User: The target is RNA polymerase subunit sigma-70 from an unclassified Sporosarcina, possibly just one domain, and the binder is a 64-residue minibinder.

Target: MKKRGKIKKGLVSQLKENGTTAQHHMDMVDNYLTMWDMAQALEVDFHNNGVKVMTSTGSKINPSIPEYTKTNNQMLRLLSEMGLKPVRQEPEVDPDEDY

Starting binder: SILEEAREAIERILRLPKEQRRPELNRLYGEYMRKYDEAPPGEDKIMYLVAANRVFYYYLVVNQ

Co-folded model of the target and the binder:
């Protein structure tokens, strides 16, 4: 229980700081960890097999790529539902506009 | 590469004073997610997402 256990401990610690330790938040932690497992396996797959694979009709994107993206999007949704919203800050003003 | 740069950036943050590590990891995570959002389809786009994931792992564990 190396990285996975540390992730669980980190998520629980963040929830405690926010005062949100109801059972449904703990269930979300478990769901996040399951998706993290999937994301790691998918990352290993496209690392080993490449971002494109050859088929009888030419090269195509490795199916692990779109699945990795989908899994990460679900993990972000879980973080948001747990109140642990990751910072995705776009600039409010285009730097060239302020010139 | 993108992942090597991310690893180096994480290592620099982990050498900061303890109080600065988590805010800086949060900032770096946001930077990689922004790069992911802005990148055209291709290998770099997915690598920015992988990098963001690596940074977020450290964000969760750095205070343990």
């Amino acid at each position: 229980m190396k990285k996975r256990g540390k992730i669980k401990k980190g998520l629980v610690s963040q929830l405690k700081e926010n005062g949100t330790t109801a059972q449904h938040h703990m269930d979300m932690v478990d769901n996040y960890l399951t998706m993290w497992d999937m994301a790691q396996a998918l990352e290993v797959d496209f690392h080993n097999n490449g971002v494109k694979v050859m088929t009888s009709t030419g090269s195509k994107i490795n199916p692990s790529i779109p699945e990795y993206t989908k899994t990460n999007n679900q993990m972000l949704r879980l973080l948001s539902e747990m109140g642990l919203k990751p910072v995705r800050q776009e600039p409010e003003v285009d730097p060239d506009e302020d010139y | 590469s993108i992942l090597e740069e991310a690893r180096e950036a994480i290592e620099r943050i982990l050498r900061l004073p303890k109080e600065q590590r988590r805010p800086e990891l949060n900032r770096l995570y946001g930077e990689y997610m922004r790069k992911y959002d802005e990148a055209p389809p291709g290998e770099d786009k997915i690598m920015y997402l992988v990098a963001a994931n690596r940074v977020f792992y450290y964000y969760l564990v750095v205070n343990q």

Where do they meet?

Model: The binder's third helix lies along target helices bearing Lys6, Ile7, Phe46, Tyr68 and Leu79. Its second helix reaches the target loop around Pro86 and Arg88. All structures here are computed rather than measured, so every effect on binding is a prediction.

User: With that design as the reference, what does Asp37Asn + Glu43Leu do to the binder?

Model: Predicted binding is reduced. Neutral Asn37 loses the salt bridge to target Arg88, while Leu43 touches target Val51 just as glutamate does. The lost charge pair may matter, but neither substitution is isolated.

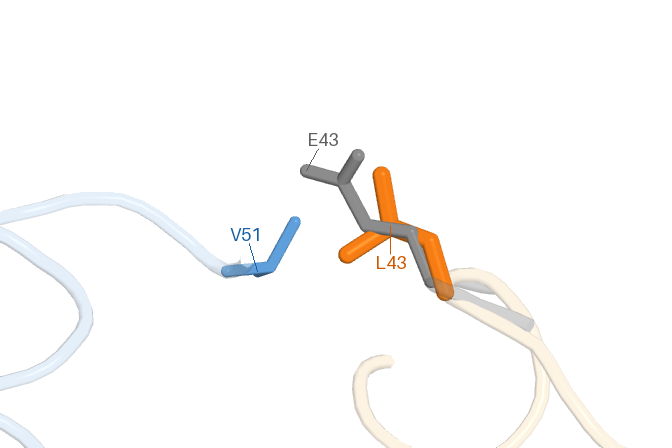
Glu43Leu beside target Val51, with the old side chain gray, the new one orange and target residues blue. The close-ups each come from a single predicted structure, whose polar contacts are dashed; some don't hold up in repeat predictions, and the text doesn't count them.

User: And Val61Thr?

Model: This is a better predicted binder and becomes the reference. Both side chains rest against target Lys6, and binder Arg22 loses its hydrogen bond to target Gln14, so the contacts don't explain the gain. Threonine may offer a similar shape with polarity better suited to a lysine neighbor.

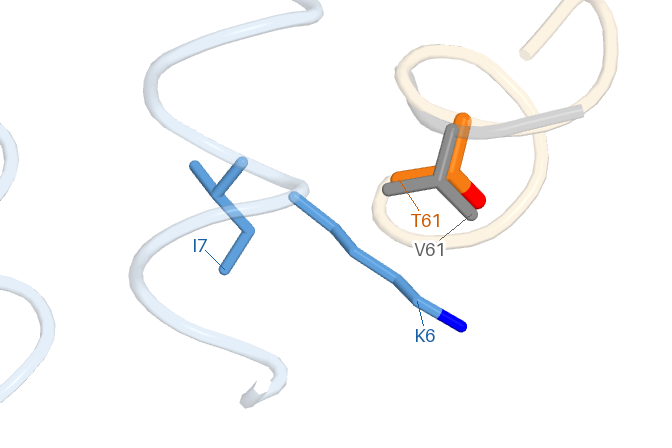
Val61Thr with target Lys6 and Ile7.

User: What about Glu43Leu + Leu49Ile?

Model: The pair is predicted to weaken binding greatly. Leu43 still meets target Val51. Ile49 keeps target Tyr68 and Asn72 but loses Thr69, perhaps because it branches closer to the backbone. Binder Met33 and Asp37 also let go of target Arg88.

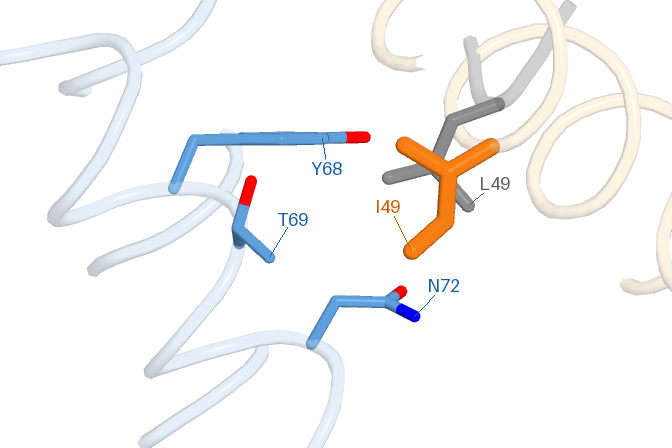
Leu49Ile with target Tyr68, Thr69 and Asn72.

User: How does Leu49Gln + Arg54Lys + Leu60Phe fare?

Model: It is a much poorer predicted binder. Gln49 retains leucine's contacts and adds a hydrogen bond to target Thr69, Lys54 preserves the salt bridge to target Glu43, and Phe60 reaches beyond target Leu11 to Gln14 and Leu79. Binder Asn53 loses its hydrogen bond to target Asn72, but the contacts hardly explain so large a drop.

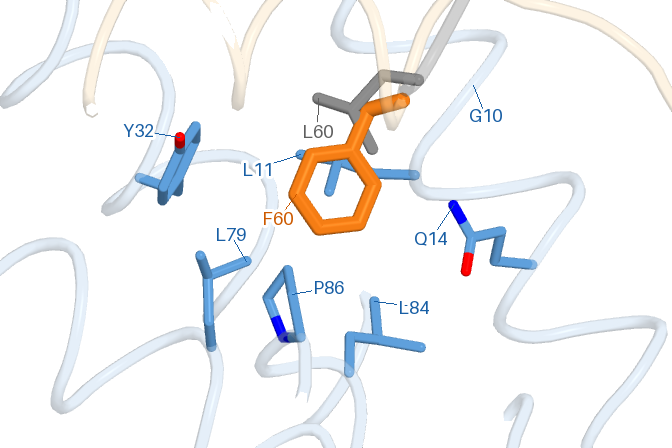
Leu60Phe among target residues including Leu11, Gln14 and Leu79.

User: And Phe56Trp + Leu60Lys?

Model: Predicted binding is sharply reduced, and the binder has no reliable modeled placement. In the reference, Phe56 lies against target Leu79 and Leu60 against target Leu11. Extra bulk and a charge may disrupt this hydrophobic patch.

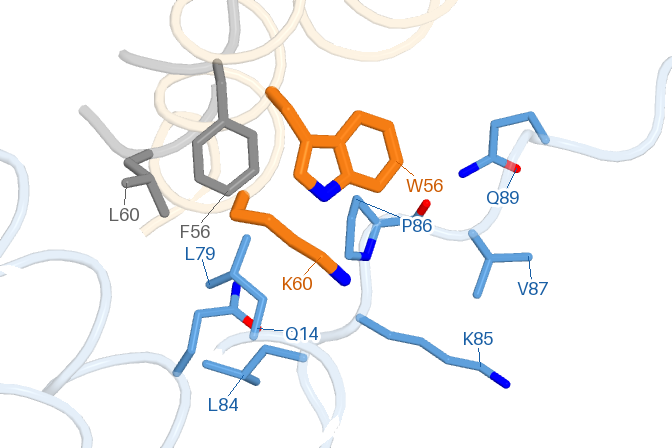
Phe56Trp + Leu60Lys with target residues including Gln14, Leu79 and Leu84.

User: What happens with Asp44Glu + Tyr57Phe + Thr61Val?

Model: This step is predicted to weaken binding. Binder position 44 stays clear of the target, Phe57 keeps tyrosine's contacts with target Lys3 and Ile7, and Val61 still meets target Lys6. Undoing the earlier threonine substitution could contribute, though the contacts reveal no cause.

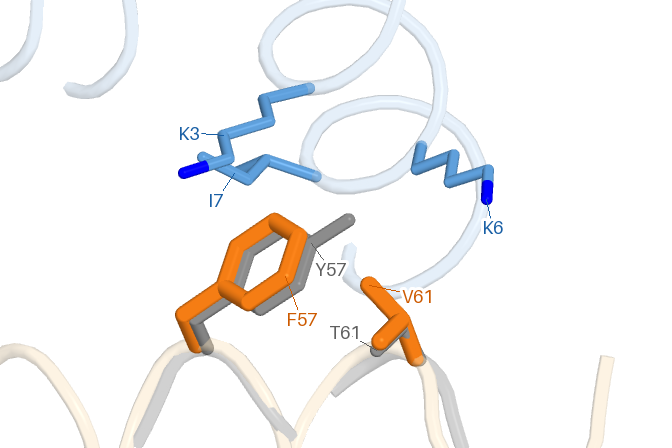
Tyr57Phe + Thr61Val with target Lys3, Lys6 and Ile7.

User: What about Tyr29Trp + Met33Leu?

Model: Predicted binding is improved, and both substitutions enter the reference. Tyr29 only grazes the target, whereas Trp29 lies against its Leu79, Leu84, Lys85 and Pro86. Leu33 trades methionine's contact with target Arg88 for Leu76 and Pro86. Together they seem to fill a largely hydrophobic surface, outweighing the loss of binder Asp37's salt bridge.

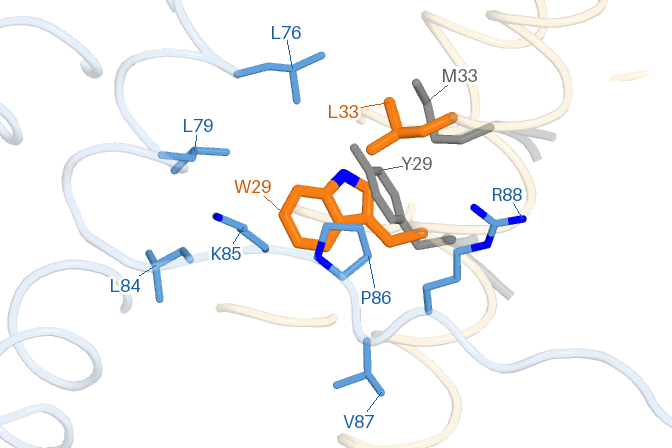
Tyr29Trp + Met33Leu with target residues including Leu76, Leu79, Leu84 and Pro86.

User: And Asp37Glu + Pro41Glu?

Model: Predicted binding is essentially unchanged, so the reference stays. Neither binder position holds a steady contact with the target before or after, which fits the lack of effect.

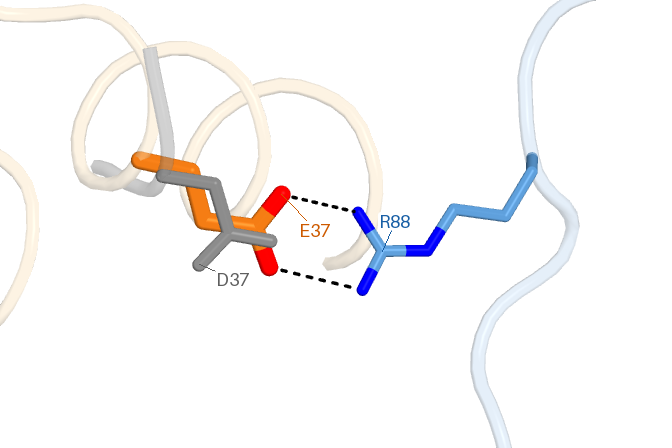
Asp37Glu near target Arg88.

User: What does Ile46Phe + Val50Leu + Phe56Trp do?

Model: It gives a far poorer predicted binder. Binder Phe46 adds the target's own Phe46 to its contacts with Ile65 and Tyr68, while Leu50 loses that phenylalanine and keeps Tyr68. Trp56 keeps target Leu79, hydrogen-bonds to Tyr32 and reaches Leu84, which binder Trp29 gives up. Three enlarged side chains may crowd their neighbors.

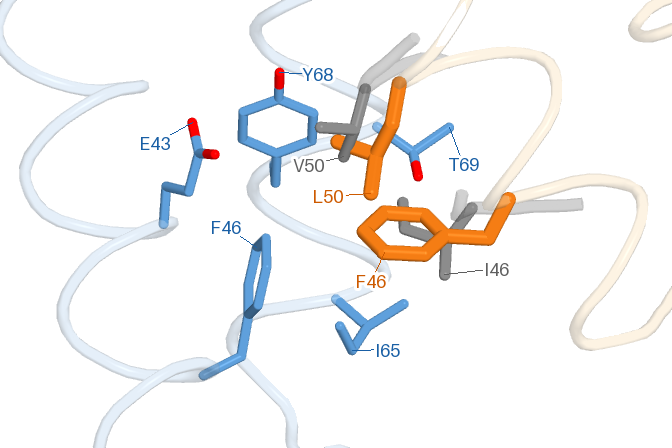
Ile46Phe + Val50Leu with target residues including Phe46, Ile65 and Tyr68.

User: And Asp37Glu alone?

Model: Predicted binding stays about level, and the substitution is not kept. The longer side chain forms a salt bridge to target Arg88 that aspartate lacks here, while binder Tyr59 loses a hydrogen bond to target Gln14. The bridge appears to add little overall.

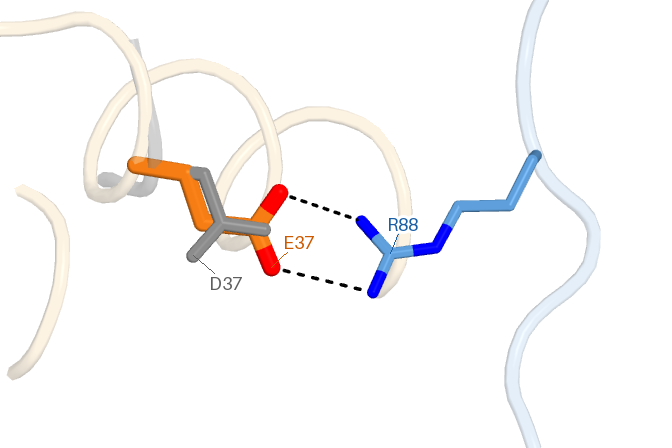
Asp37Glu with target Arg88.

User: How about Arg54Tyr + Phe56Val + Tyr57Glu?

Model: Predicted binding is reduced. Tyr54 forfeits the salt bridge to target Glu43, and the smaller Val56 only brushes target Leu79. Glu57 keeps target Ile7, pairs its charge with Lys3 and hydrogen-bonds to Trp36. That apparently cannot offset the losses, which include binder Leu60's contacts with target Ile7 and Gly10.

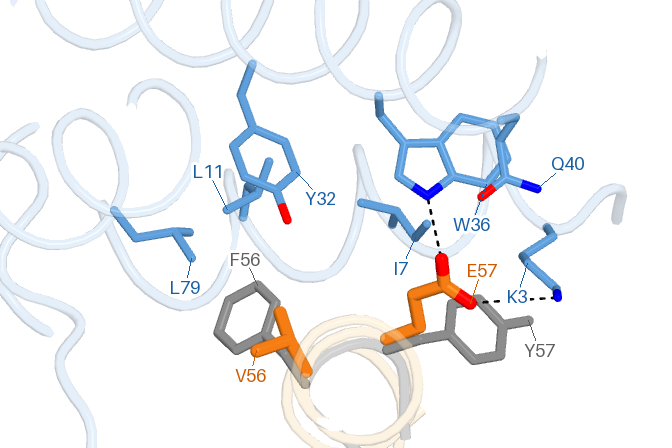
Tyr57Glu + Phe56Val with target residues including Lys3, Ile7, Trp36 and Leu79.

User: What about Asp37Glu + Ile46Leu + Asn53Gln?

Model: The combination is predicted to strengthen binding and becomes the reference. Glu37 pairs with target Arg88. Leu46 keeps target Ile65 and Tyr68 and adds Phe46. Gln53 hydrogen-bonds to target Tyr68, which the shorter asparagine only skims. Since Asp37Glu alone changes little, the other two probably matter more, though their shares are unknown.

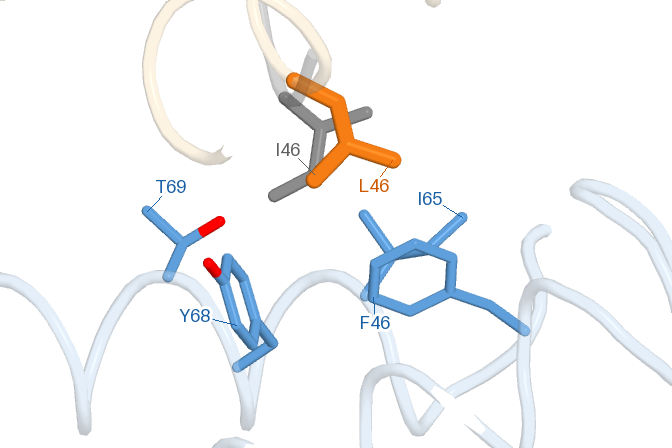
Ile46Leu with target Phe46, Ile65, Tyr68 and Thr69.

User: And Gln64Glu?

Model: This is a poorer predicted binder. Gln64 rests against target Lys6 and Lys9 and hydrogen-bonds to the Lys6 backbone, whereas Glu64 makes only glancing contact. Glutamate lacks the amide's hydrogen-bond donor, which may explain the loss despite the nearby positive charges.

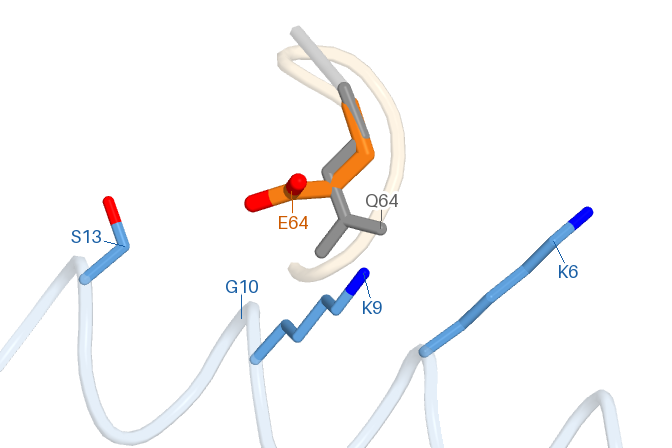
Gln64Glu with target Lys6, Lys9, Gly10 and Ser13.

User: What does Arg22Lys + Trp29Leu do?

Model: Predicted binding is greatly reduced. Lys22 preserves the hydrogen bond to target Gln14, but Leu29 keeps only target Pro86, losing Leu79, Leu84 and Lys85. Removing the broad ring is the likelier cause, although it is not isolated.

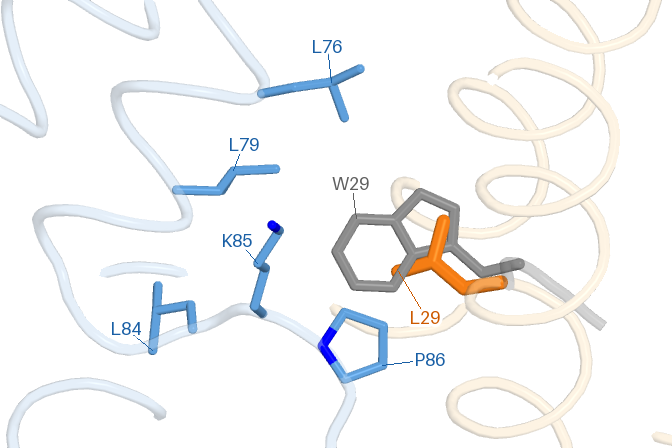
Trp29Leu with target Leu76, Leu79, Leu84, Lys85 and Pro86.

User: And Thr61Glu?

Model: It is predicted to weaken binding substantially. Glu61 turns threonine's packing against target Lys6 into a salt bridge, but binder Gln64 stops packing against that lysine and binder Tyr57 shifts from target Lys3 toward Trp36. The longer, charged side chain may unsettle this end of the helix.

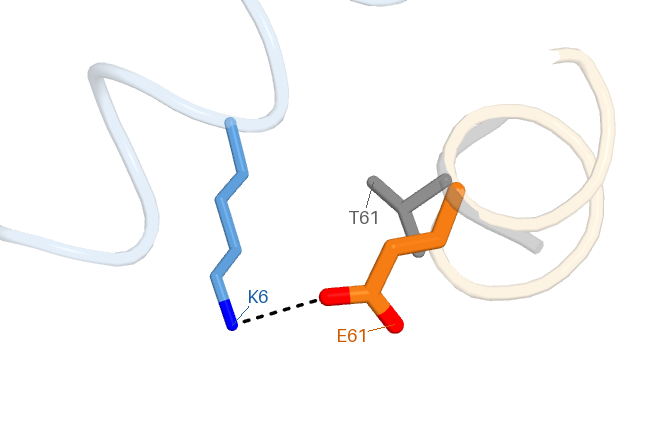
Thr61Glu with target Lys6.

User: What about Asn26Tyr + Leu46Arg?

Model: The result is a much poorer predicted binder. Tyr26 keeps target Pro86 but loses asparagine's hydrogen bond to the Val87 backbone. Arg46 keeps target Ile65 but loses Phe46 and Tyr68, plausibly because a charged chain fits that nonpolar cluster badly. Either could be responsible.

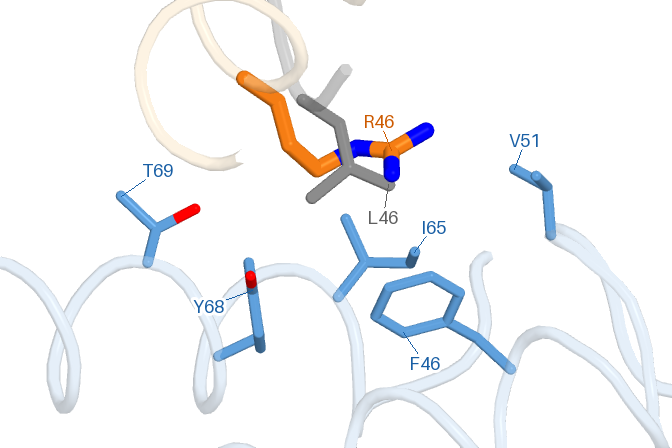
Leu46Arg with target residues including Phe46, Ile65 and Tyr68.

User: Which design is best overall?

Model: The one carrying Tyr29Trp + Met33Leu + Asp37Glu + Ile46Leu + Asn53Gln + Val61Thr. It is a far better predicted binder than the start, with a confidently modeled interface.

Its sequence: SILEEAREAIERILRLPKEQRRPELNRLWGEYLRKYEEAPPGEDKLMYLVAAQRVFYYYLTVNQ

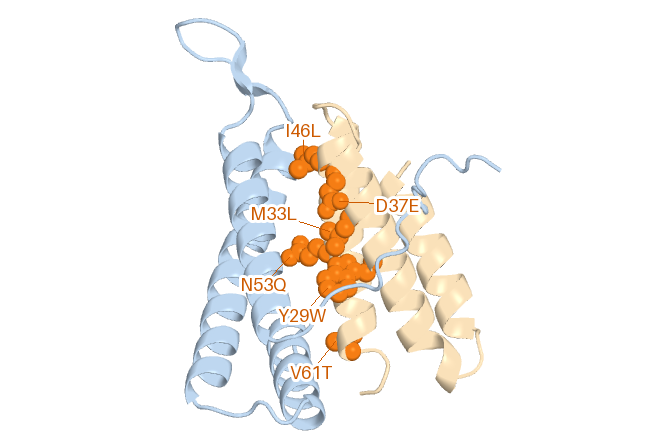
The whole final complex, with the target pale blue, the binder pale orange and side chains that differ from the start as orange spheres.

User: So what does this target want from a binder?

Model: The predictions favor well-fitted hydrophobic side chains in three areas, though most evidence comes from combined substitutions. Binder Trp29 and Leu33 cover target Leu76, Leu79 and the loop around Pro86. Binder Leu46, Leu49 and Val50 surround target Tyr68. Binder Phe56, Tyr57 and Leu60 meet target Leu79, Ile7 and Leu11.

Around these, they favor neutral polar residues: binder Gln53 for target Tyr68, Asn26 for the target Val87 backbone, and small Thr61 and hydrogen-bonding Gln64 beside target Lys6. Binder Arg54 pairs with target Glu43, while binder Glu37's bridge to target Arg88 seems dispensable.

They argue against shrinking binder position 29, resizing 56, placing charges at 46 or 60, and using glutamate at 61 or 64 merely because target lysines are close. An added salt bridge or hydrogen bond does not by itself improve predicted binding, particularly when the surrounding packing suffers.